The starting design was a 63-residue minibinder, two helices joined by a loop, modelled against a TPR domain protein from Rhodobacterales.

Target sequence: MNALDATAQDMLDRGMRARESYAFDEAERAFTELIVYCPNYAEGWKKRAFVHFLRQDFDEALPDLDKAIELDAGYVAAIAGKALTQIGLGEADAAQITLRQALALNPWLSERSLLTEPLGEEI

Starting binder sequence: DEEEIERILDTFAPAVSEIIKEFDDDEDFEEDEELREVKEVLLESLREELERYMRARRRRRRR

Every structure and binding outcome described here was computed rather than measured.

On the binder's first helix, Ile19 and Ile20 lay against target Leu84, while Phe23 sat among target Lys46, Ala49, Phe50, Phe53, Leu65, Gly81 and Leu84. Binder Asp24 and Asp26 formed salt bridges with target Arg19. The second helix laid Val38 and Leu42 against target Phe53 and Phe58, then ran past target Ile87 toward the target's C-terminal tail.

Each candidate was made from the template, the best design so far, which at first was the starting design. Edits always refer to binder residues.

## Candidate 1

Phe23Trp, Asp32Leu, Glu37Pro and Tyr53His sharply reduced predicted binding. Trp23 kept most of the old ring's neighbours but lost target Leu84. Leu32 gave up a hydrogen bond to target Tyr22, and His53 only grazed the target's tail. Proline may also have strained the second helix, but no single edit could be blamed.

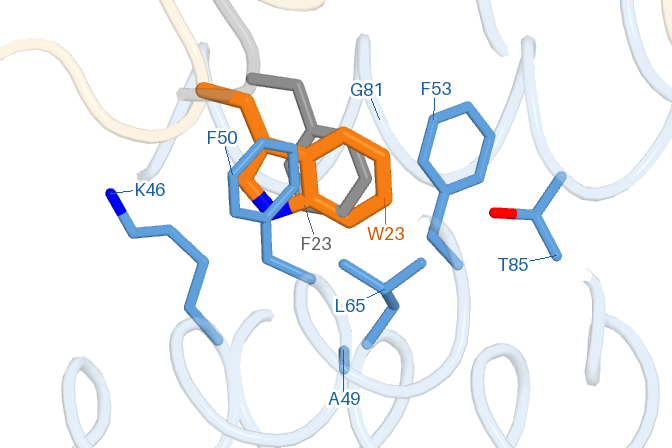
Phe23Trp among target Lys46, Phe50, Phe53 and Leu65, with the old side chain gray, the new one orange and target residues blue. Only one of the repeated predictions is pictured each time, with dashes for its possible hydrogen bonds; only those that persist from model to model count as bonds in the text.

## Candidate 2

With Leu35Ile and Tyr53Arg, predicted affinity increased. Binder Tyr53 had rested on target Pro118 and Glu122, whereas arginine formed a salt bridge with target Asp93. Ile35 touched target Leu54 less than leucine had, so the new charge pair seemed the likelier cause, although neither edit was tried alone. Both were carried forward in the new template.

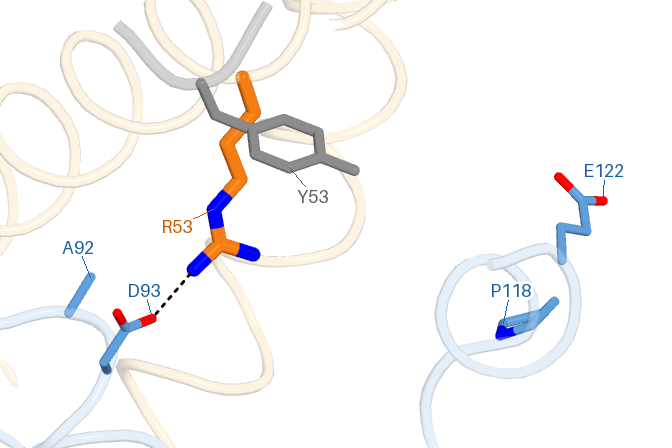
Tyr53Arg with target Ala92, Asp93, Pro118 and Glu122.

## Candidate 3

Asp24Asn, Glu34Arg, Leu42Phe and Arg53Lys came out far behind in the prediction. The binder could not be placed reliably, leaving no new contacts to interpret. In the template, Leu42 fitted among target Phe53, Phe58, Leu84 and Ile87; crowding by a larger ring there was only one possible explanation.

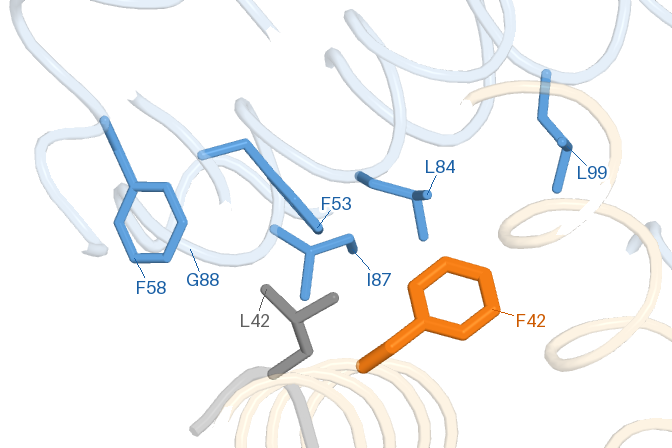
Leu42Phe with target Phe53, Phe58, Leu84 and Ile87.

## Candidate 4

The candidate carrying Asp32Trp and Glu37Asn was predicted to bind more weakly. Trp32 exchanged a hydrogen bond to target Tyr22 for broad contact with target Arg19, Tyr22, Phe24 and Leu54. Binder position 37 still only brushed target Gln56. Touching more of the target was evidently not enough.

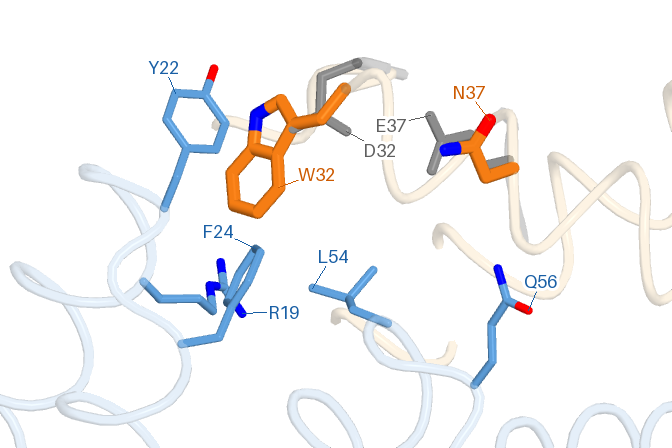
Asp32Trp and Glu37Asn with target Arg19, Tyr22, Phe24, Leu54 and Gln56.

## Candidate 5

Thr11Glu, Asp24Ala, Asp26Thr and Glu34Ala left predicted binding about unchanged. Ala24 lost the salt bridge to target Arg19 but kept the backbone hydrogen bond to target Lys46. Thr26 removed a negative charge near target Glu20, perhaps offsetting that loss. Ala34 made only light contact, and Glu11 made none consistently. The template was retained.

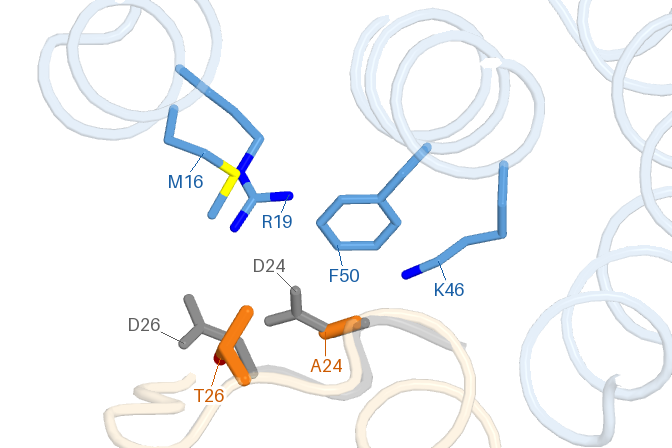
Asp24Ala and Asp26Thr with target Met16, Arg19, Lys46 and Phe50.

## Candidate 6

Predicted affinity decreased greatly with Asp25Leu, Glu34Asn, Val38Ala and Arg53Tyr. The binder shifted, and the salt bridge to target Asp93 disappeared. Val38 had met target Phe53, Gln56 and Phe58, but alanine lay against target Leu84 instead. Leu25 lost target Ala77, and Asn34 moved to target Gln56. Removing both nonpolar bulk and a charge pair may have loosened the second helix.

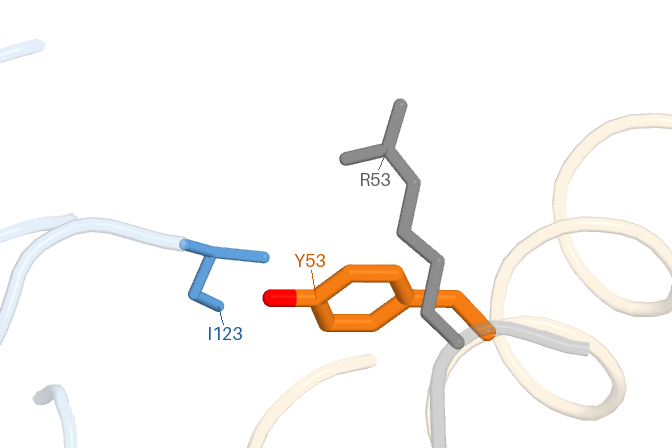
Arg53Tyr with target Ile123, the old binder overlaid on the new pose.

## Candidate 7

Glu22Ile and Glu49Arg came out roughly level with the template in the prediction and were not kept. Arg49 turned a like-charge approach to target Asp93 into a salt bridge. Ile22 stayed on target Ala80 but lost target Val76, Leu109 and a hydrogen bond to target Asn106. Gain and loss may have cancelled, or both may have been small.

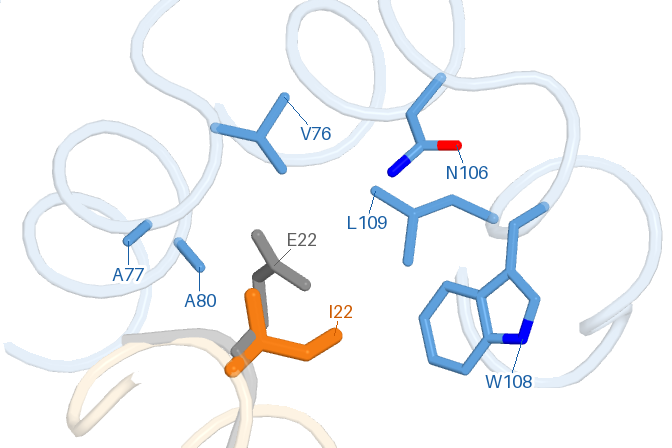
Glu22Ile with target Val76, Ala80, Asn106 and Leu109.

## Candidate 8

After Asp10Glu, Glu18Gln, Phe23Ile and Glu34Ser, the design was predicted to bind far worse. It adopted a different pose, with Ile23 against target Ala80, outside the phenylalanine's pocket, and Ser34 against target Leu84. Binder positions 10 and 18 had little or no contact either way. A short, branched side chain plausibly could not replace a flat ring among the target's aromatic residues.

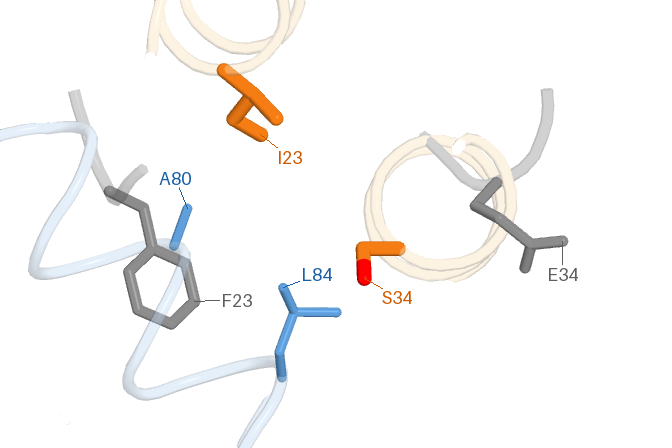
Phe23Ile and Glu34Ser with target Ala80 and Leu84, the old binder overlaid on the new pose.

## Candidate 9

Val16Ile and Glu22Trp made no clear difference to predicted affinity, so the template stood. Ile16 reached target Leu84 more fully. Trp22 lost the hydrogen bond to target Asn106 but spread across target Ala80, Leu99, Leu109 and Glu111. This site appeared to accommodate a large ring without rewarding it.

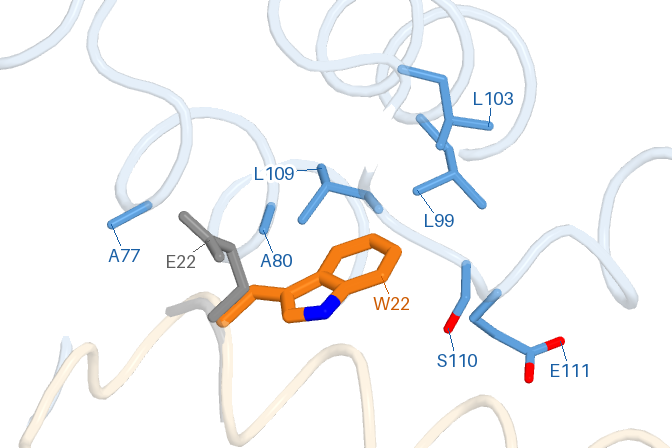
Glu22Trp with target Ala80, Leu99, Leu109 and Glu111.

## Candidate 10

Predicted binding was essentially unchanged by Glu34Gln and Glu37Asp, and neither was adopted. Gln34 left target Tyr22, stayed on target Phe24 and hydrogen-bonded to the backbone of target Leu54. Asp37 remained at the fringe. A new hydrogen bond often replaces one to water, which might explain the lack of gain.

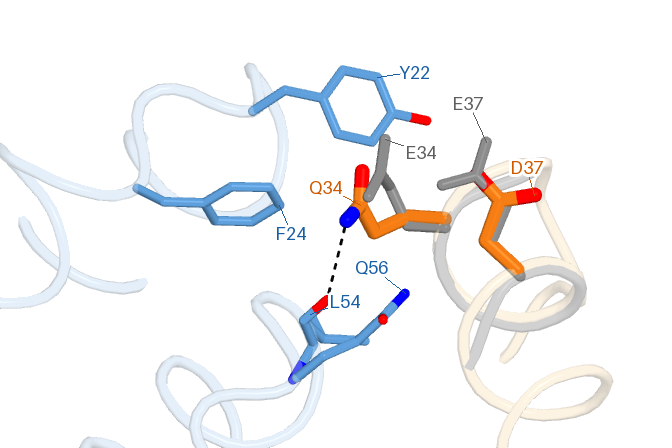
Glu34Gln and Glu37Asp with target Tyr22, Phe24, Leu54 and Gln56.

## Candidate 11

Glu22Ile, Phe23Tyr, Asp25Tyr and Arg53Tyr gave a large decrease in predicted affinity. Tyr23 stayed in the pocket and hydrogen-bonded to the backbone of target Phe50, but lost target Ala49. Burying a hydroxyl in such nonpolar surroundings may have been costly. However, Tyr53 also gave up target Asp93, Tyr25 lost target Ala77, and Ile22 lost target Asn106.

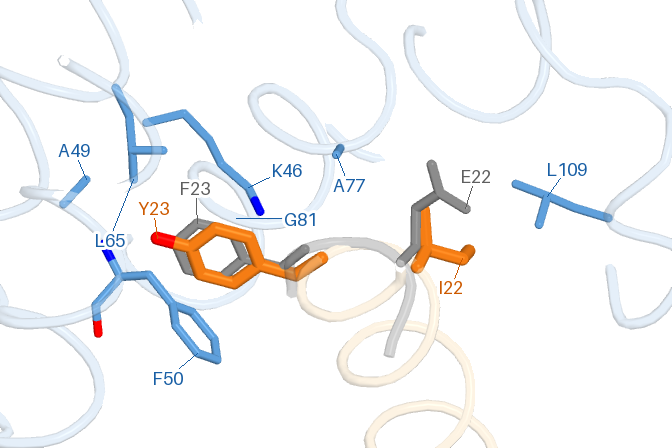
Phe23Tyr and Glu22Ile with target Lys46, Ala49, Phe50 and Leu109.

## Candidate 12

The combination of Thr11Glu, Ile20Val, Asp24Tyr and Val41Phe was predicted to bind much more weakly. The binder sat differently: Val20 lost target Phe53, Tyr24 lay on target Phe50 and Phe53 without the former polar bonds, and position 41 moved from target Phe58 to Ile87. A salt bridge from Glu11 to target Arg112 did not compensate. The altered side-chain sizes may have spoiled the original fit.

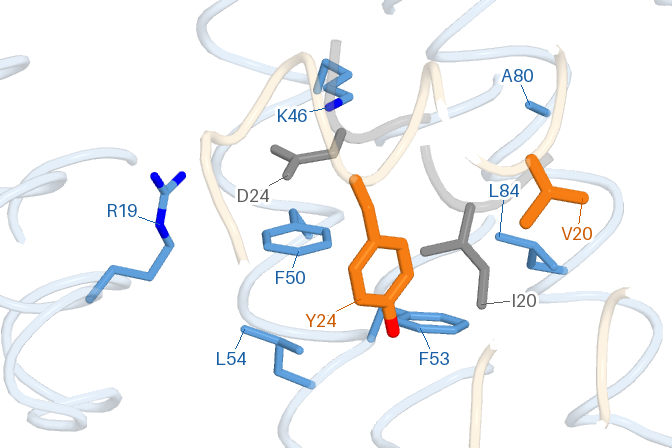
Asp24Tyr and Ile20Val with target Arg19, Phe50, Phe53 and Leu84.

## Candidate 13

Phe12Tyr, Glu34Ala, Val41Lys and Ser45Val improved predicted binding. Phe12 had no consistent contact in the template, whereas Tyr12 lay against target Leu114 and Leu119. Lys41 kept target Phe58, probably through its long carbon chain, and also reached target Gln56. Ala34 retained target Tyr22 and Phe24, while Val45 lost serine's hydrogen bond to the backbone of target Ile87. The added packing may have helped, but no edit was isolated. All four entered the template.

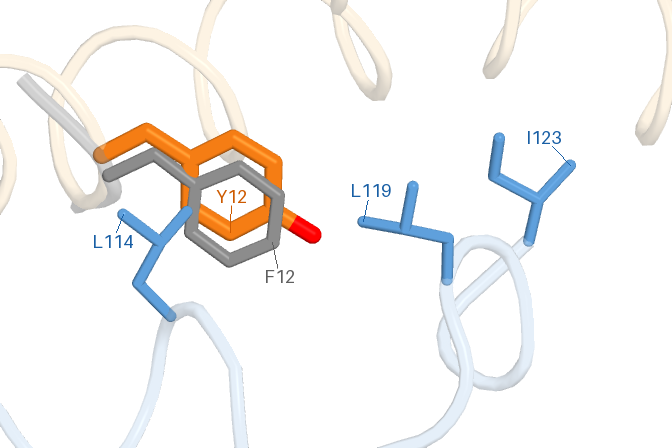
Phe12Tyr with target Leu114, Leu119 and Ile123.

## Candidate 14

With Asp25Asn and Leu42Ile, predicted affinity held about steady, and the template stayed. Asn25 still met target Ala77. Ile42 lost target Leu84 but kept target Phe53, Phe58 and Ile87, suggesting that a similarly sized aliphatic residue could serve this nonpolar patch.

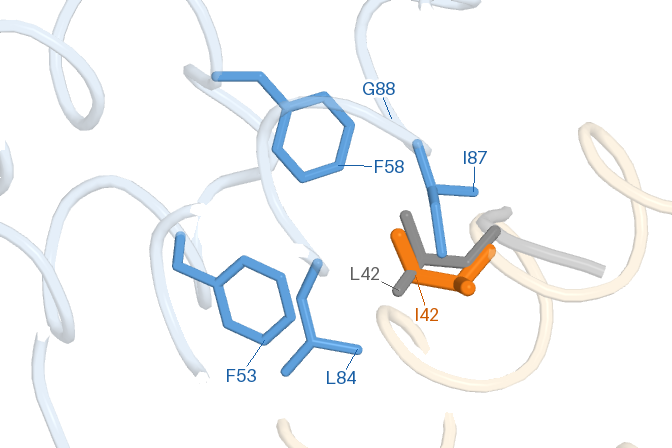
Leu42Ile with target Phe53, Phe58, Leu84 and Ile87.

## Candidate 15

Arg7Pro and Glu22Met came out neither ahead nor behind in the prediction and were dropped. Binder position 7 had no lasting contact before or after. Met22 kept target Ala80 and Leu109 while losing target Val76, another sign that this position did not need a charge.

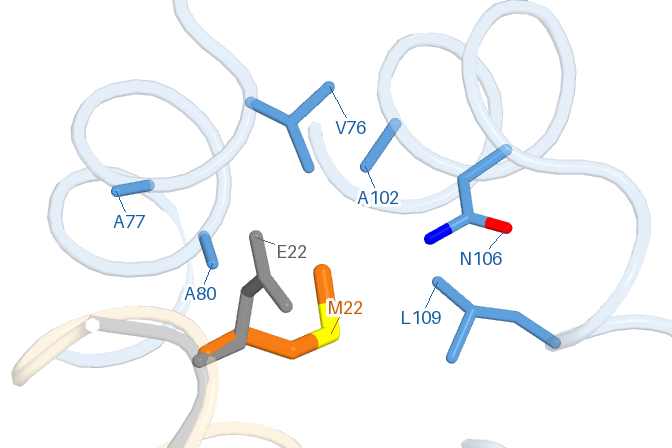
Glu22Met with target Val76, Ala80, Asn106 and Leu109.

## Candidate 16

Val16Leu, Asp24Asn, Ala34Asn and Glu37Arg left predicted binding much the same, and the template remained. Asn24 replaced the salt bridge to target Arg19 with a hydrogen bond, while binder Asp26 gained a possibly compensating salt bridge to target Lys47. Asn34 kept target Phe24, and Leu16 and Arg37 made only glancing contact.

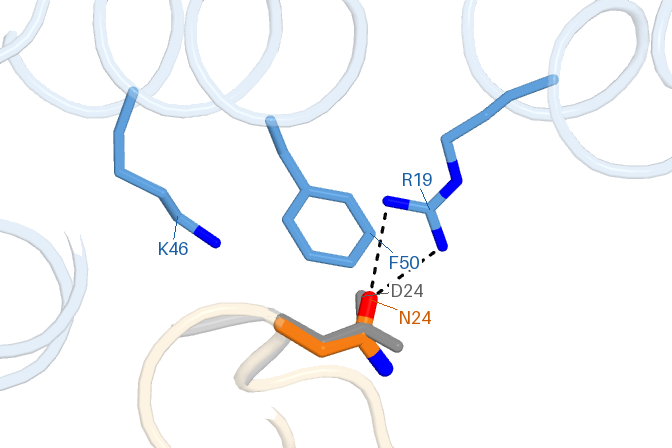
Asp24Asn with target Arg19, Lys46 and Phe50.

## Candidate 17

Ile19Gly, Phe23Tyr, Leu50Phe and Arg53Met greatly reduced predicted binding. Glycine removed the side chain that had covered target Ala80, Leu84 and Leu99, and may have destabilized the helix. Tyr23 again brought a hydroxyl into the pocket, this time bonding to the backbone of target Ala49. Phe50 and Met53 stayed on target Leu119, but the salt bridge to target Asp93 was gone. Several losses could have contributed.

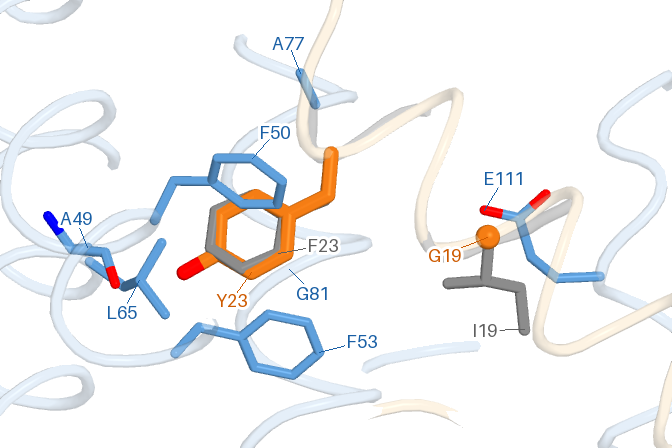
Phe23Tyr and Ile19Gly with target Ala49, Phe50, Phe53 and Glu111.

## What the target wants

Candidate 13 was the best design overall, with a confidently modelled interface and tighter predicted binding than the start. It carried Phe12Tyr, Glu34Ala, Leu35Ile, Val41Lys, Ser45Val and Tyr53Arg.

Final binder sequence: DEEEIERILDTYAPAVSEIIKEFDDDEDFEEDEAIREVKEKLLEVLREELERRMRARRRRRRR

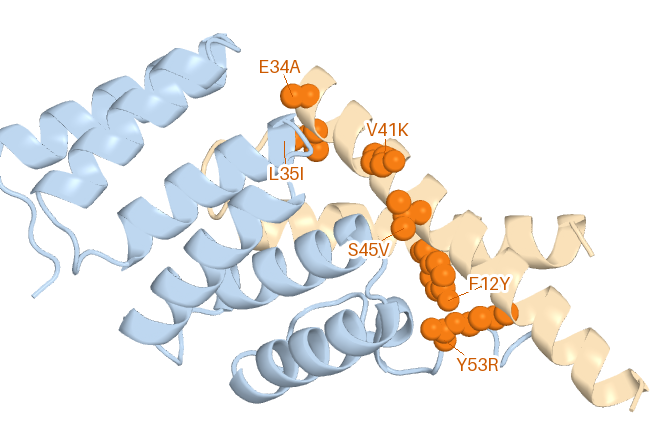
The final complex, with the target pale blue, the binder pale orange and side chains that differ from the start as orange spheres.

The predictions favored phenylalanine at binder position 23, in the pocket lined by target Phe50, Phe53 and Leu65, and arginine at binder position 53, paired with target Asp93. Every candidate that replaced either fell far behind, although always with other edits present. They also favored aliphatic side chains at binder positions 19, 20, 38 and 42, over the nonpolar surface around target Phe53, Phe58 and Leu84. Binder Tyr12 and Lys41 extended the packing as part of a favored group.

Binder positions 22 and 34 tolerated varied chemistry, and position 24 accepted aspartate, asparagine or alanine, each preserving the backbone hydrogen bond to target Lys46. On the evidence of combined edits, the predictions argued against shrinking binder positions 19, 20 or 38, placing large rings at 24, 32, 41 or 42, or putting proline within the second helix.